# Reading an antibody interface one candidate at a time

Target, antibiotic biosynthesis monooxygenase from Novosphingobium colocasiae: MIVVAGQFRFPAENLELARAAMAAVIAGSRAEEGCLRYAFSQDVQDPCVFHVSEVWTDRPAFDAHMTQPHFADWRASAGSLGLHDRDATIYEAEAVQTL

Starting antibody Fv: VH: EVQLQESGPSLVKPSQTLSLTCSVTGDSIKSHRWSWIRKFPGNKLEYMGYIKYGGWKYYHPSLKSRISITRDTSKNQYYLQLNSVTTEDTATYYCARLASGYWGQGTSVTVSS VL: DIVLTQSPATLSVTPGDSVSLSCRASQSVGSALHWYQQKSHESPRLLIKYASYSLSGIPSRFSGSGSGTDFTLSINSVETEDFGMYFCQQGSGNSWTFGGGTKLEIK

The site centers on the target's E32–C35 loop, flanked by helical R30 and A31 and strand residues L36 and R37. The heavy chain also reaches M1 and T98, while the light chain covers the stretch from D58 to Q68. Numbering runs sequentially along each chain, not by an antibody scheme.

Every structure and outcome here is a prediction, and none comes from measurement. Each candidate is built on, and compared with, the best design so far, called the template.

## 1. Heavy-chain Y53->W and light-chain S31->P/Y50->N

Heavy-chain Y53 lies against target L36 and R37 and hydrogen-bonds to their backbone. Light-chain S31 makes a backbone hydrogen bond to T67, and Y50 covers P60, A61 and A64.

Predicted affinity decreases sharply, and no reliable binding mode emerges. Proline may distort the loop and asparagine offers less surface than tyrosine, but the effects cannot be separated.

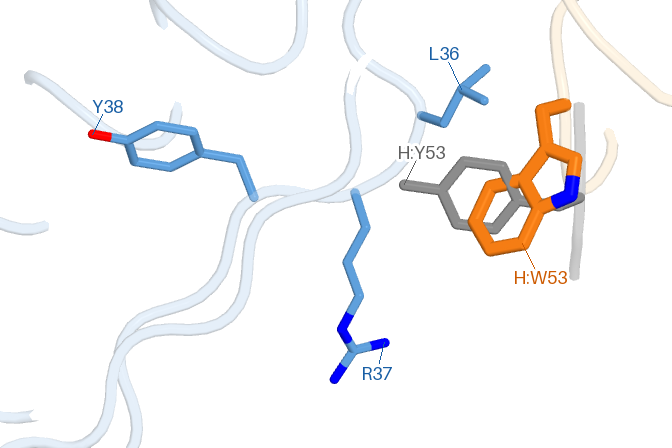
Heavy-chain Y53->W beside target L36, R37 and Y38, with the old side chain gray, the new one orange and target residues blue. Only one of the repeated predictions is pictured each time, with dashes for its possible hydrogen bonds; the text follows the consensus of the predictions, so the two can differ.

## 2. Heavy-chain Y50->L and light-chain S31->L/Q89->L

Heavy-chain Y50 only grazes target R30. Light-chain S31 bonds to T67 through its backbone, and Q89 hydrogen-bonds to E33.

The leucines are predicted to destabilize the complex severely, leaving its arrangement uncertain. Leucine cannot replace glutamine as a partner for a carboxylate, which is one plausible cause.

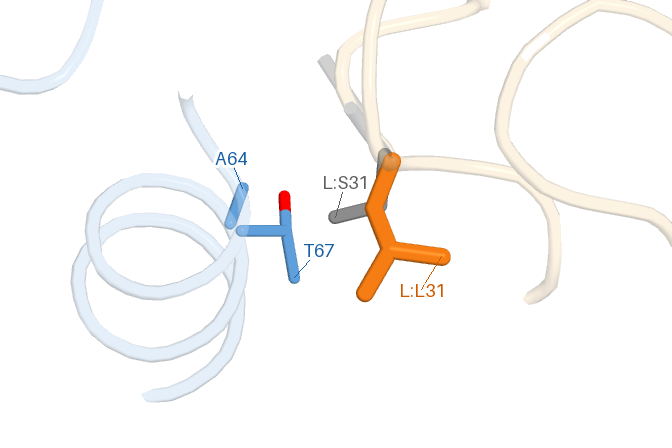
Light-chain S31->L near target A64 and T67.

## 3. Heavy-chain K30->S and light-chain N94->L/W96->N

Heavy-chain K30 rests on target T98. Light-chain N94 brushes A31, while W96 bonds to the A31 backbone and lies against E33.

Predicted affinity is essentially unchanged, so the template stays. Heavy-chain S30 has no lasting contact and light-chain N96 hardly reaches E33. However, light-chain L94 settles against A31 and heavy-chain R33 against E33, which may offset the losses.

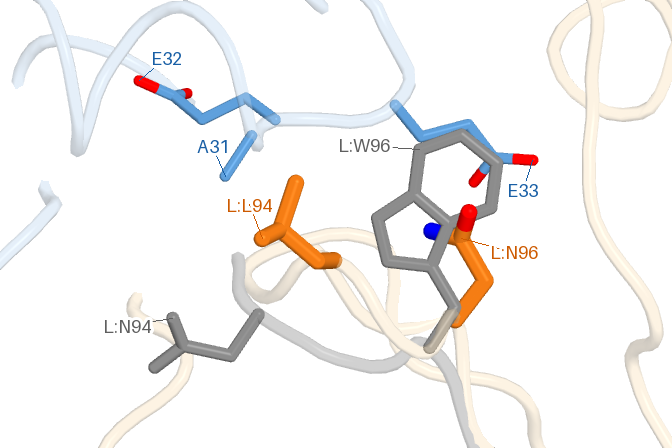
Light-chain W96->N/N94->L with target A31, E32 and E33.

## 4. Heavy-chain Y53->E and light-chain G30->A/G91->K

Heavy-chain Y53 engages target L36 and R37. Light-chain G30 skims T67 and Q68, and G91 forms a backbone-to-backbone hydrogen bond with E33.

This set is predicted to diminish binding greatly, and the antibody cannot be placed with confidence. Lysine might seem a good match for E33, but a glycine so close to the target may leave no room for it.

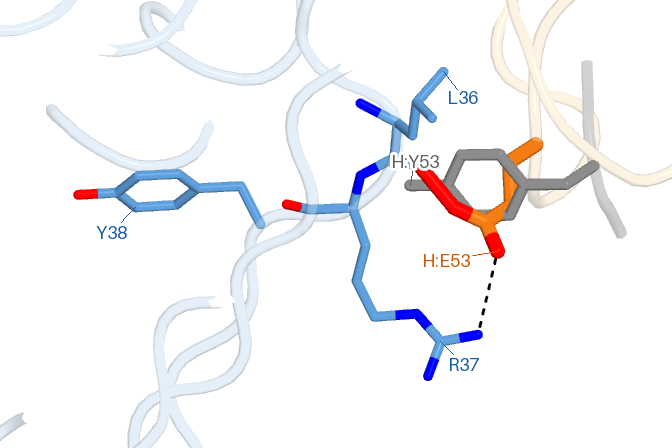
Heavy-chain Y53->E beside target L36, R37 and Y38.

## 5. Heavy-chain K30->R/S31->L/A99->S and light-chain S31->T

Heavy-chain K30 touches target T98, S31 has no regular partner, and A99 contacts T57 and bonds to E33 through its backbone. Light-chain S31 bonds to T67.

Predicted affinity increases, and this candidate becomes the template. Heavy-chain R30 keeps T98 and adds a hydrogen bond to the L99 backbone, L31 just reaches A95 and T98, and K52 finds the backbone of target R30. The backbone bonds to E33 and T67 survive. Arginine's longer reach may help, though no mutation is tested alone.

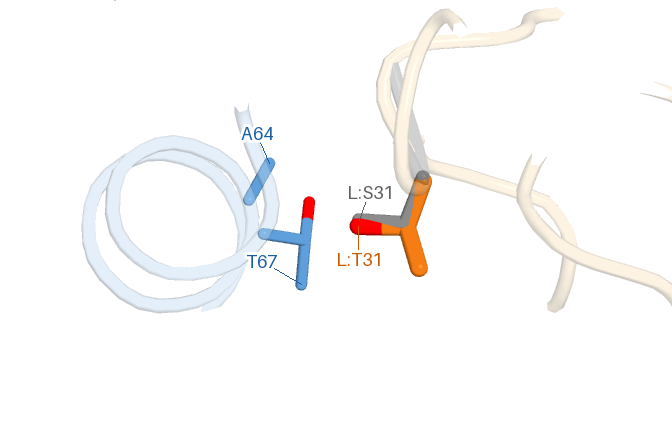
Light-chain S31->T near target A64 and T67.

## 6. Heavy-chain W56->S and light-chain G30->A/S92->A

Heavy-chain W56 leans on target R30. Light-chain G30 lightly touches T67 and Q68, as S92 does E32, Q68 and H70.

A large decrease in predicted affinity follows. Heavy-chain S56 loses hold of the target. Light-chain A30 presses on T67 and Q68, but its neighbors V29 and T31 lose their backbone bonds to those residues. The added methyl may push the loop out of position, and losing the tryptophan's broad face probably costs something too.

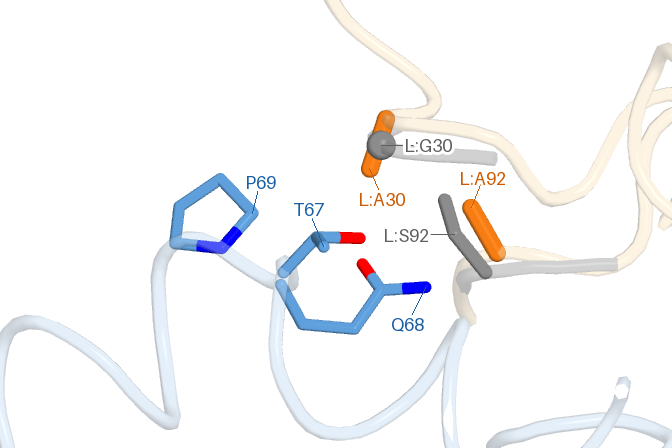
Light-chain G30->A/S92->A with target T67, Q68 and P69.

## 7. Light-chain W96->Y

Light-chain W96 hydrogen-bonds to the backbone of target A31 and lies against E33.

The swap is predicted to stabilize the complex and is carried forward. Y96 bonds to the backbone of both A31 and E33 and fits against A31, E32 and E33. This mutation stands alone, so the gain is its own. A slimmer ring tipped with a hydroxyl, which can both donate and accept hydrogen bonds, appears to suit this turn better.

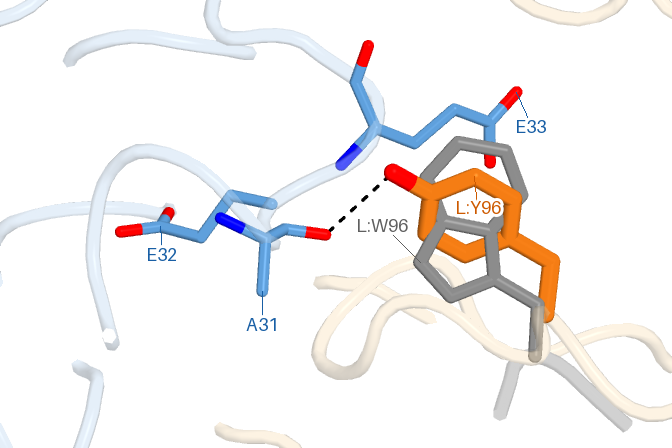
Light-chain W96->Y with target A31, E32 and E33.

## 8. Light-chain A32->W

Light-chain A32 makes only faint contact with target A64 and Q68.

Tryptophan here is predicted to diminish binding sharply. Yet W32 hydrogen-bonds to E32 and spreads across E32, E33, G34, A61, A64 and Q68, while light-chain Y50 gains a bond to D58. The contacts do not explain the loss, although crowding is possible. More contact need not mean a better fit.

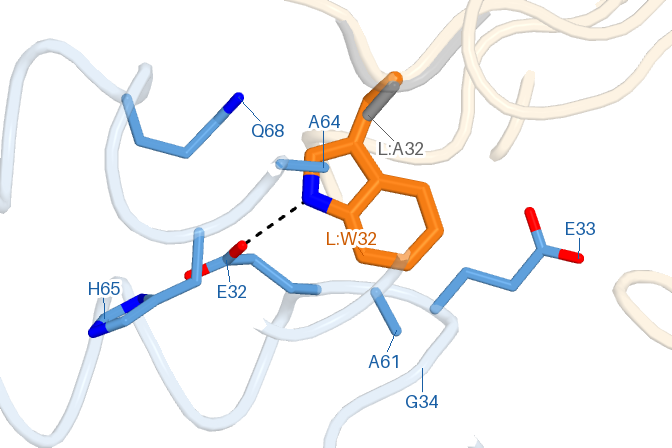
Light-chain A32->W among target E32, E33, G34, A61, A64 and Q68.

## 9. Heavy-chain R30->N and light-chain K49->R/Y50->H/Y53->N

Heavy-chain R30 touches target T98 and bonds to the L99 backbone. Light-chain K49 forms a salt bridge with D58, Y50 covers P60, A61 and A64, and Y53 rests on P60.

Predicted affinity decreases steeply. Heavy-chain N30 loses the L99 bond, while the new light-chain residues all keep their partners. Smaller, more polar side chains may cover the proline and alanines less well, but the contacts say little about why the drop is so large.

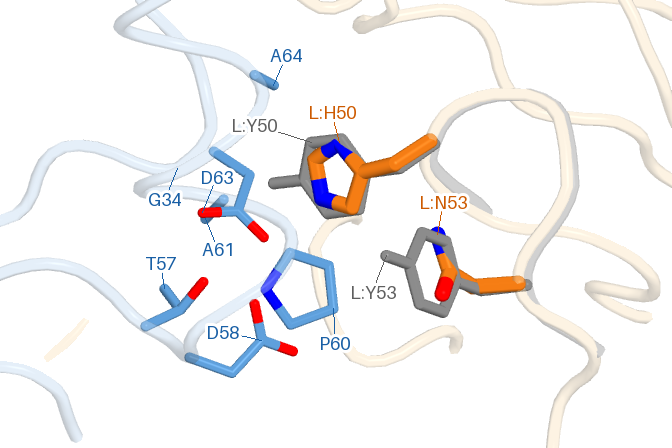
Light-chain Y50->H/Y53->N near target D58, P60, A61 and A64.

## 10. Heavy-chain R30->L/L98->I and light-chain V29->M

Heavy-chain R30 engages target T98 and L99, and heavy-chain L98 lies against E33. Light-chain V29 bonds to Q68 through its backbone.

These mutations are predicted to destabilize the complex. The only contact lost is the bond to L99, which a leucine side chain cannot make. That is consistent with a role for arginine, though the other mutations may contribute.

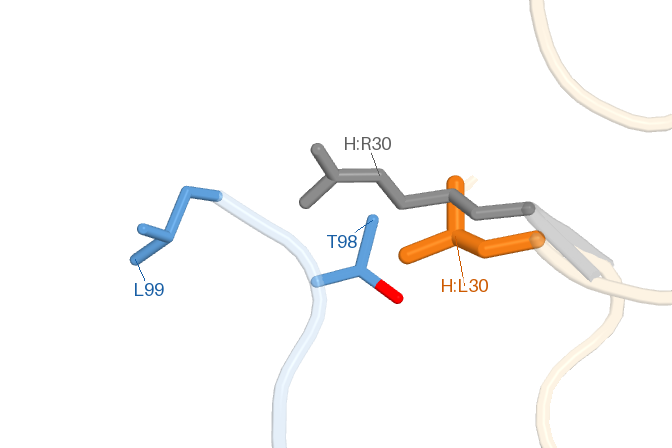
Heavy-chain R30->L beside target T98 and L99.

## 11. Heavy-chain H32->Y and light-chain G93->A/N94->A

Heavy-chain H32 grazes target M1 and L36. Light-chain G93 brushes A31, and N94 sits against it.

Predicted affinity holds level, and the template is retained. Heavy-chain Y32 lies against M1, L36 and T57, and light-chain A94 makes a backbone bond with A31. Meanwhile heavy-chain R33 and light-chain H34 let go of E33, so gains and losses may cancel.

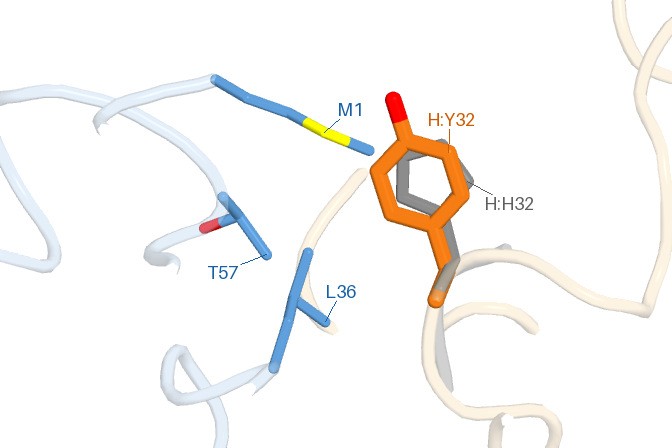
Heavy-chain H32->Y with target M1, L36 and T57.

## 12. Heavy-chain H32->Y/R33->K and light-chain V29->I/N94->V

Heavy-chain H32 skims target M1 and L36, while R33 lies on E33 and bonds to the backbone of E32, E33 and C35. Light-chain V29 bonds to Q68, and N94 touches A31.

No appreciable change in binding is predicted, and nothing is kept. Heavy-chain K33 bonds to the backbone of R30, E32 and C35, and the light-chain contacts persist. Lysine seems an adequate donor here, while the wider contact of heavy-chain Y32 again brings no evident benefit.

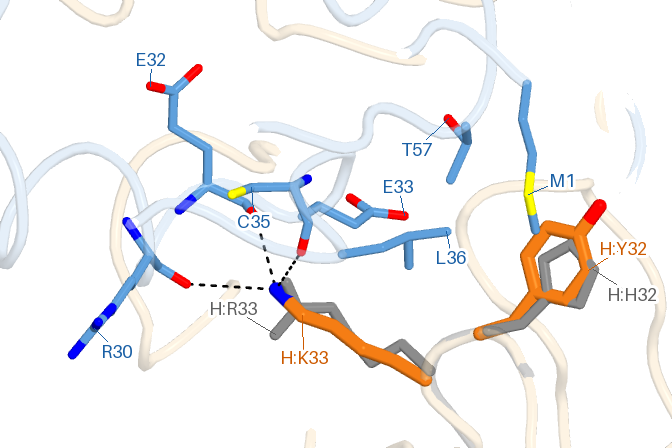
Heavy-chain R33->K/H32->Y with target M1, R30, E32, C35, L36 and T57.

## 13. Heavy-chain R33->V/L98->R and light-chain K49->R/Y96->I

Heavy-chain R33 bonds to the target loop's backbone, and L98 touches E33. Light-chain K49 pairs with D58, and Y96 grips A31 through E33.

The complex is predicted to be strongly destabilized. Heavy-chain V33 makes only glancing contact, light-chain I96 disengages, and light-chain S92 loses its bond to Q68. Heavy-chain R98 gains a salt bridge with E33 and light-chain R49 keeps the one with D58. The new charge pair apparently cannot make up for the lost hydrogen bonds.

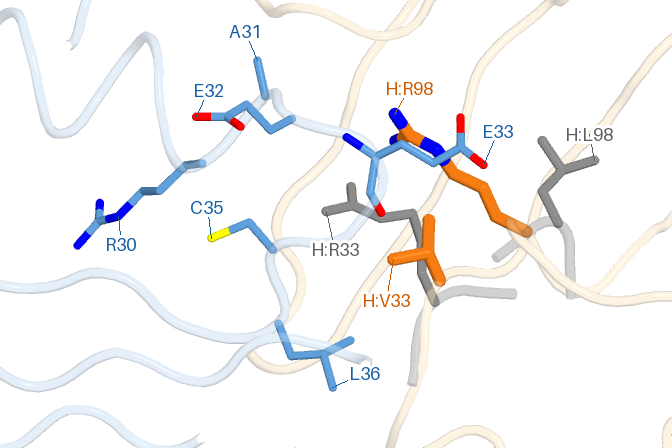
Heavy-chain R33->V/L98->R along target R30 through L36.

## 14. Heavy-chain R33->K/Y53->G and light-chain G93->A

Heavy-chain R33 bonds to the backbone of target E32, E33 and C35, and Y53 now contacts only R37. Light-chain G93 just reaches A31.

The combination is predicted to boost binding and becomes the template. Heavy-chain K33 bonds to the backbone of R30, E32 and C35. G53 leaves the target, but neighboring K52 now touches L36 and bonds to its backbone, and L31 meets M1. Light-chain A93 still only brushes A31, and H34 loses its E33 bond.

The other mutations each appeared in neutral candidates, so removing the tyrosine may be what matters, perhaps by making room for heavy-chain K52. That remains an inference.

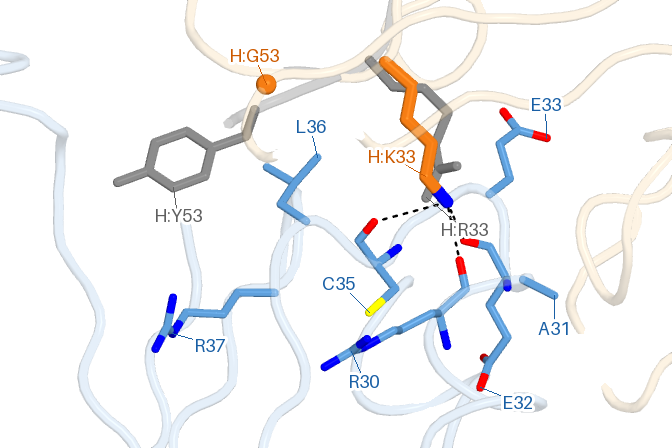
Heavy-chain R33->K/Y53->G near target R30, E32, C35, L36 and R37.

## 15. Light-chain G30->L/Y50->V/Q89->R/G91->R

Light-chain G30 skims target T67 and Q68, Y50 covers P60, A61 and A64, and Q89 and G91 both hydrogen-bond to E33.

Predicted affinity decreases drastically, with no dependable docking arrangement. Bulky replacements for closely placed glycines probably crowd the interface, however well arginine complements E33 in charge.

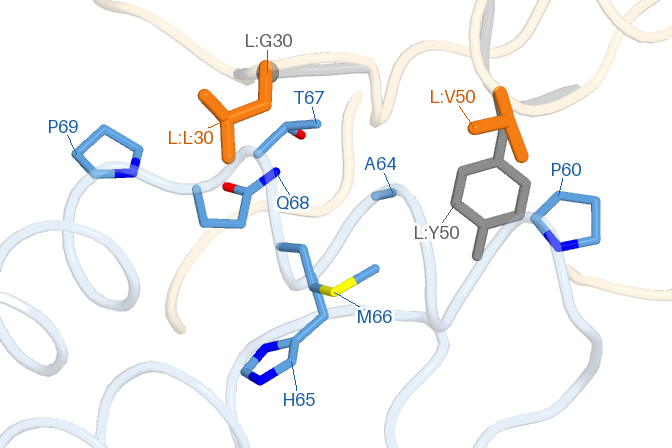
Light-chain Y50->V/G30->L, overlaid on the template's pose, near target P60, A64, T67 and Q68.

## 16. Heavy-chain S99->L and light-chain S28->D/A32->T/Y96->I

Heavy-chain S99 touches target E33 and bonds to it through its backbone. Light-chain S28 grazes P69, A32 grazes A64 and Q68, and Y96 holds A31 through E33.

This candidate is predicted to diminish binding. Heavy-chain L99 and light-chain I96 still touch E33 but lose their hydrogen bonds, and light-chain D28 drifts clear. New bonds from light-chain T32 to Q68 and H34 to E33 seemingly do not compensate.

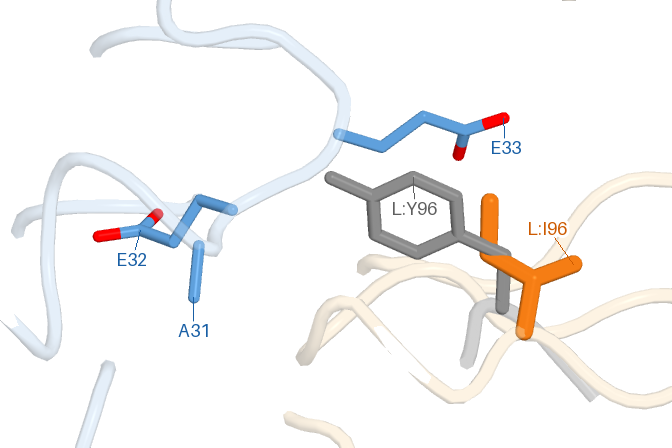
Light-chain Y96->I with target A31, E32 and E33.

## What this target wants

Candidate 14 is the best overall: VH: EVQLQESGPSLVKPSQTLSLTCSVTGDSIRLHKWSWIRKFPGNKLEYMGYIKGGGWKYYHPSLKSRISITRDTSKNQYYLQLNSVTTEDTATYYCARLSSGYWGQGTSVTVSS VL: DIVLTQSPATLSVTPGDSVSLSCRASQSVGTALHWYQQKSHESPRLLIKYASYSLSGIPSRFSGSGSGTDFTLSINSVETEDFGMYFCQQGSANSYTFGGGTKLEIK

It carries heavy-chain K30->R/S31->L/R33->K/Y53->G/A99->S and light-chain S31->T/G93->A/W96->Y. Its interface is modelled with confidence, and its predicted affinity is far above that of the starting design.

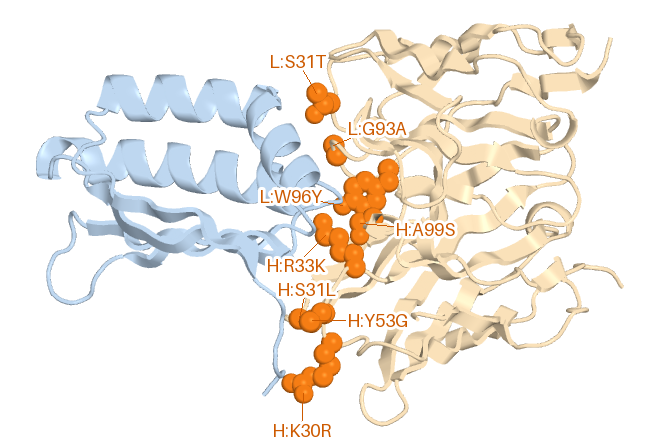
The final complex, with the target pale blue, the binder pale orange and side chains that differ from the start as orange spheres.

The predictions favor surrounding target E33 and the nearby backbone with well-placed hydrogen bonds. Light-chain Y96 has the clearest support. It works alongside light-chain Q89 and G91, the backbone of heavy-chain S99, and a long, positively charged donor at heavy-chain position 33.

Around that center, the models favor heavy-chain R30 reaching T98 and L99, L31 against M1, K52 at L36, and the broad W56 ring over target R30 and R37. Heavy-chain position 53 needs no side chain. On the light chain, they favor keeping K49 opposite D58, tyrosines at 50 and 53 over the helix at P60, and the backbone bonds of V29 and T31 to Q68 and T67.

The predictions argue against tryptophan at light-chain position 32. They also discourage enlarging light-chain G30 or G91 and replacing the central hydrogen-bonding side chains with aliphatic ones, although that evidence comes only from combined mutations.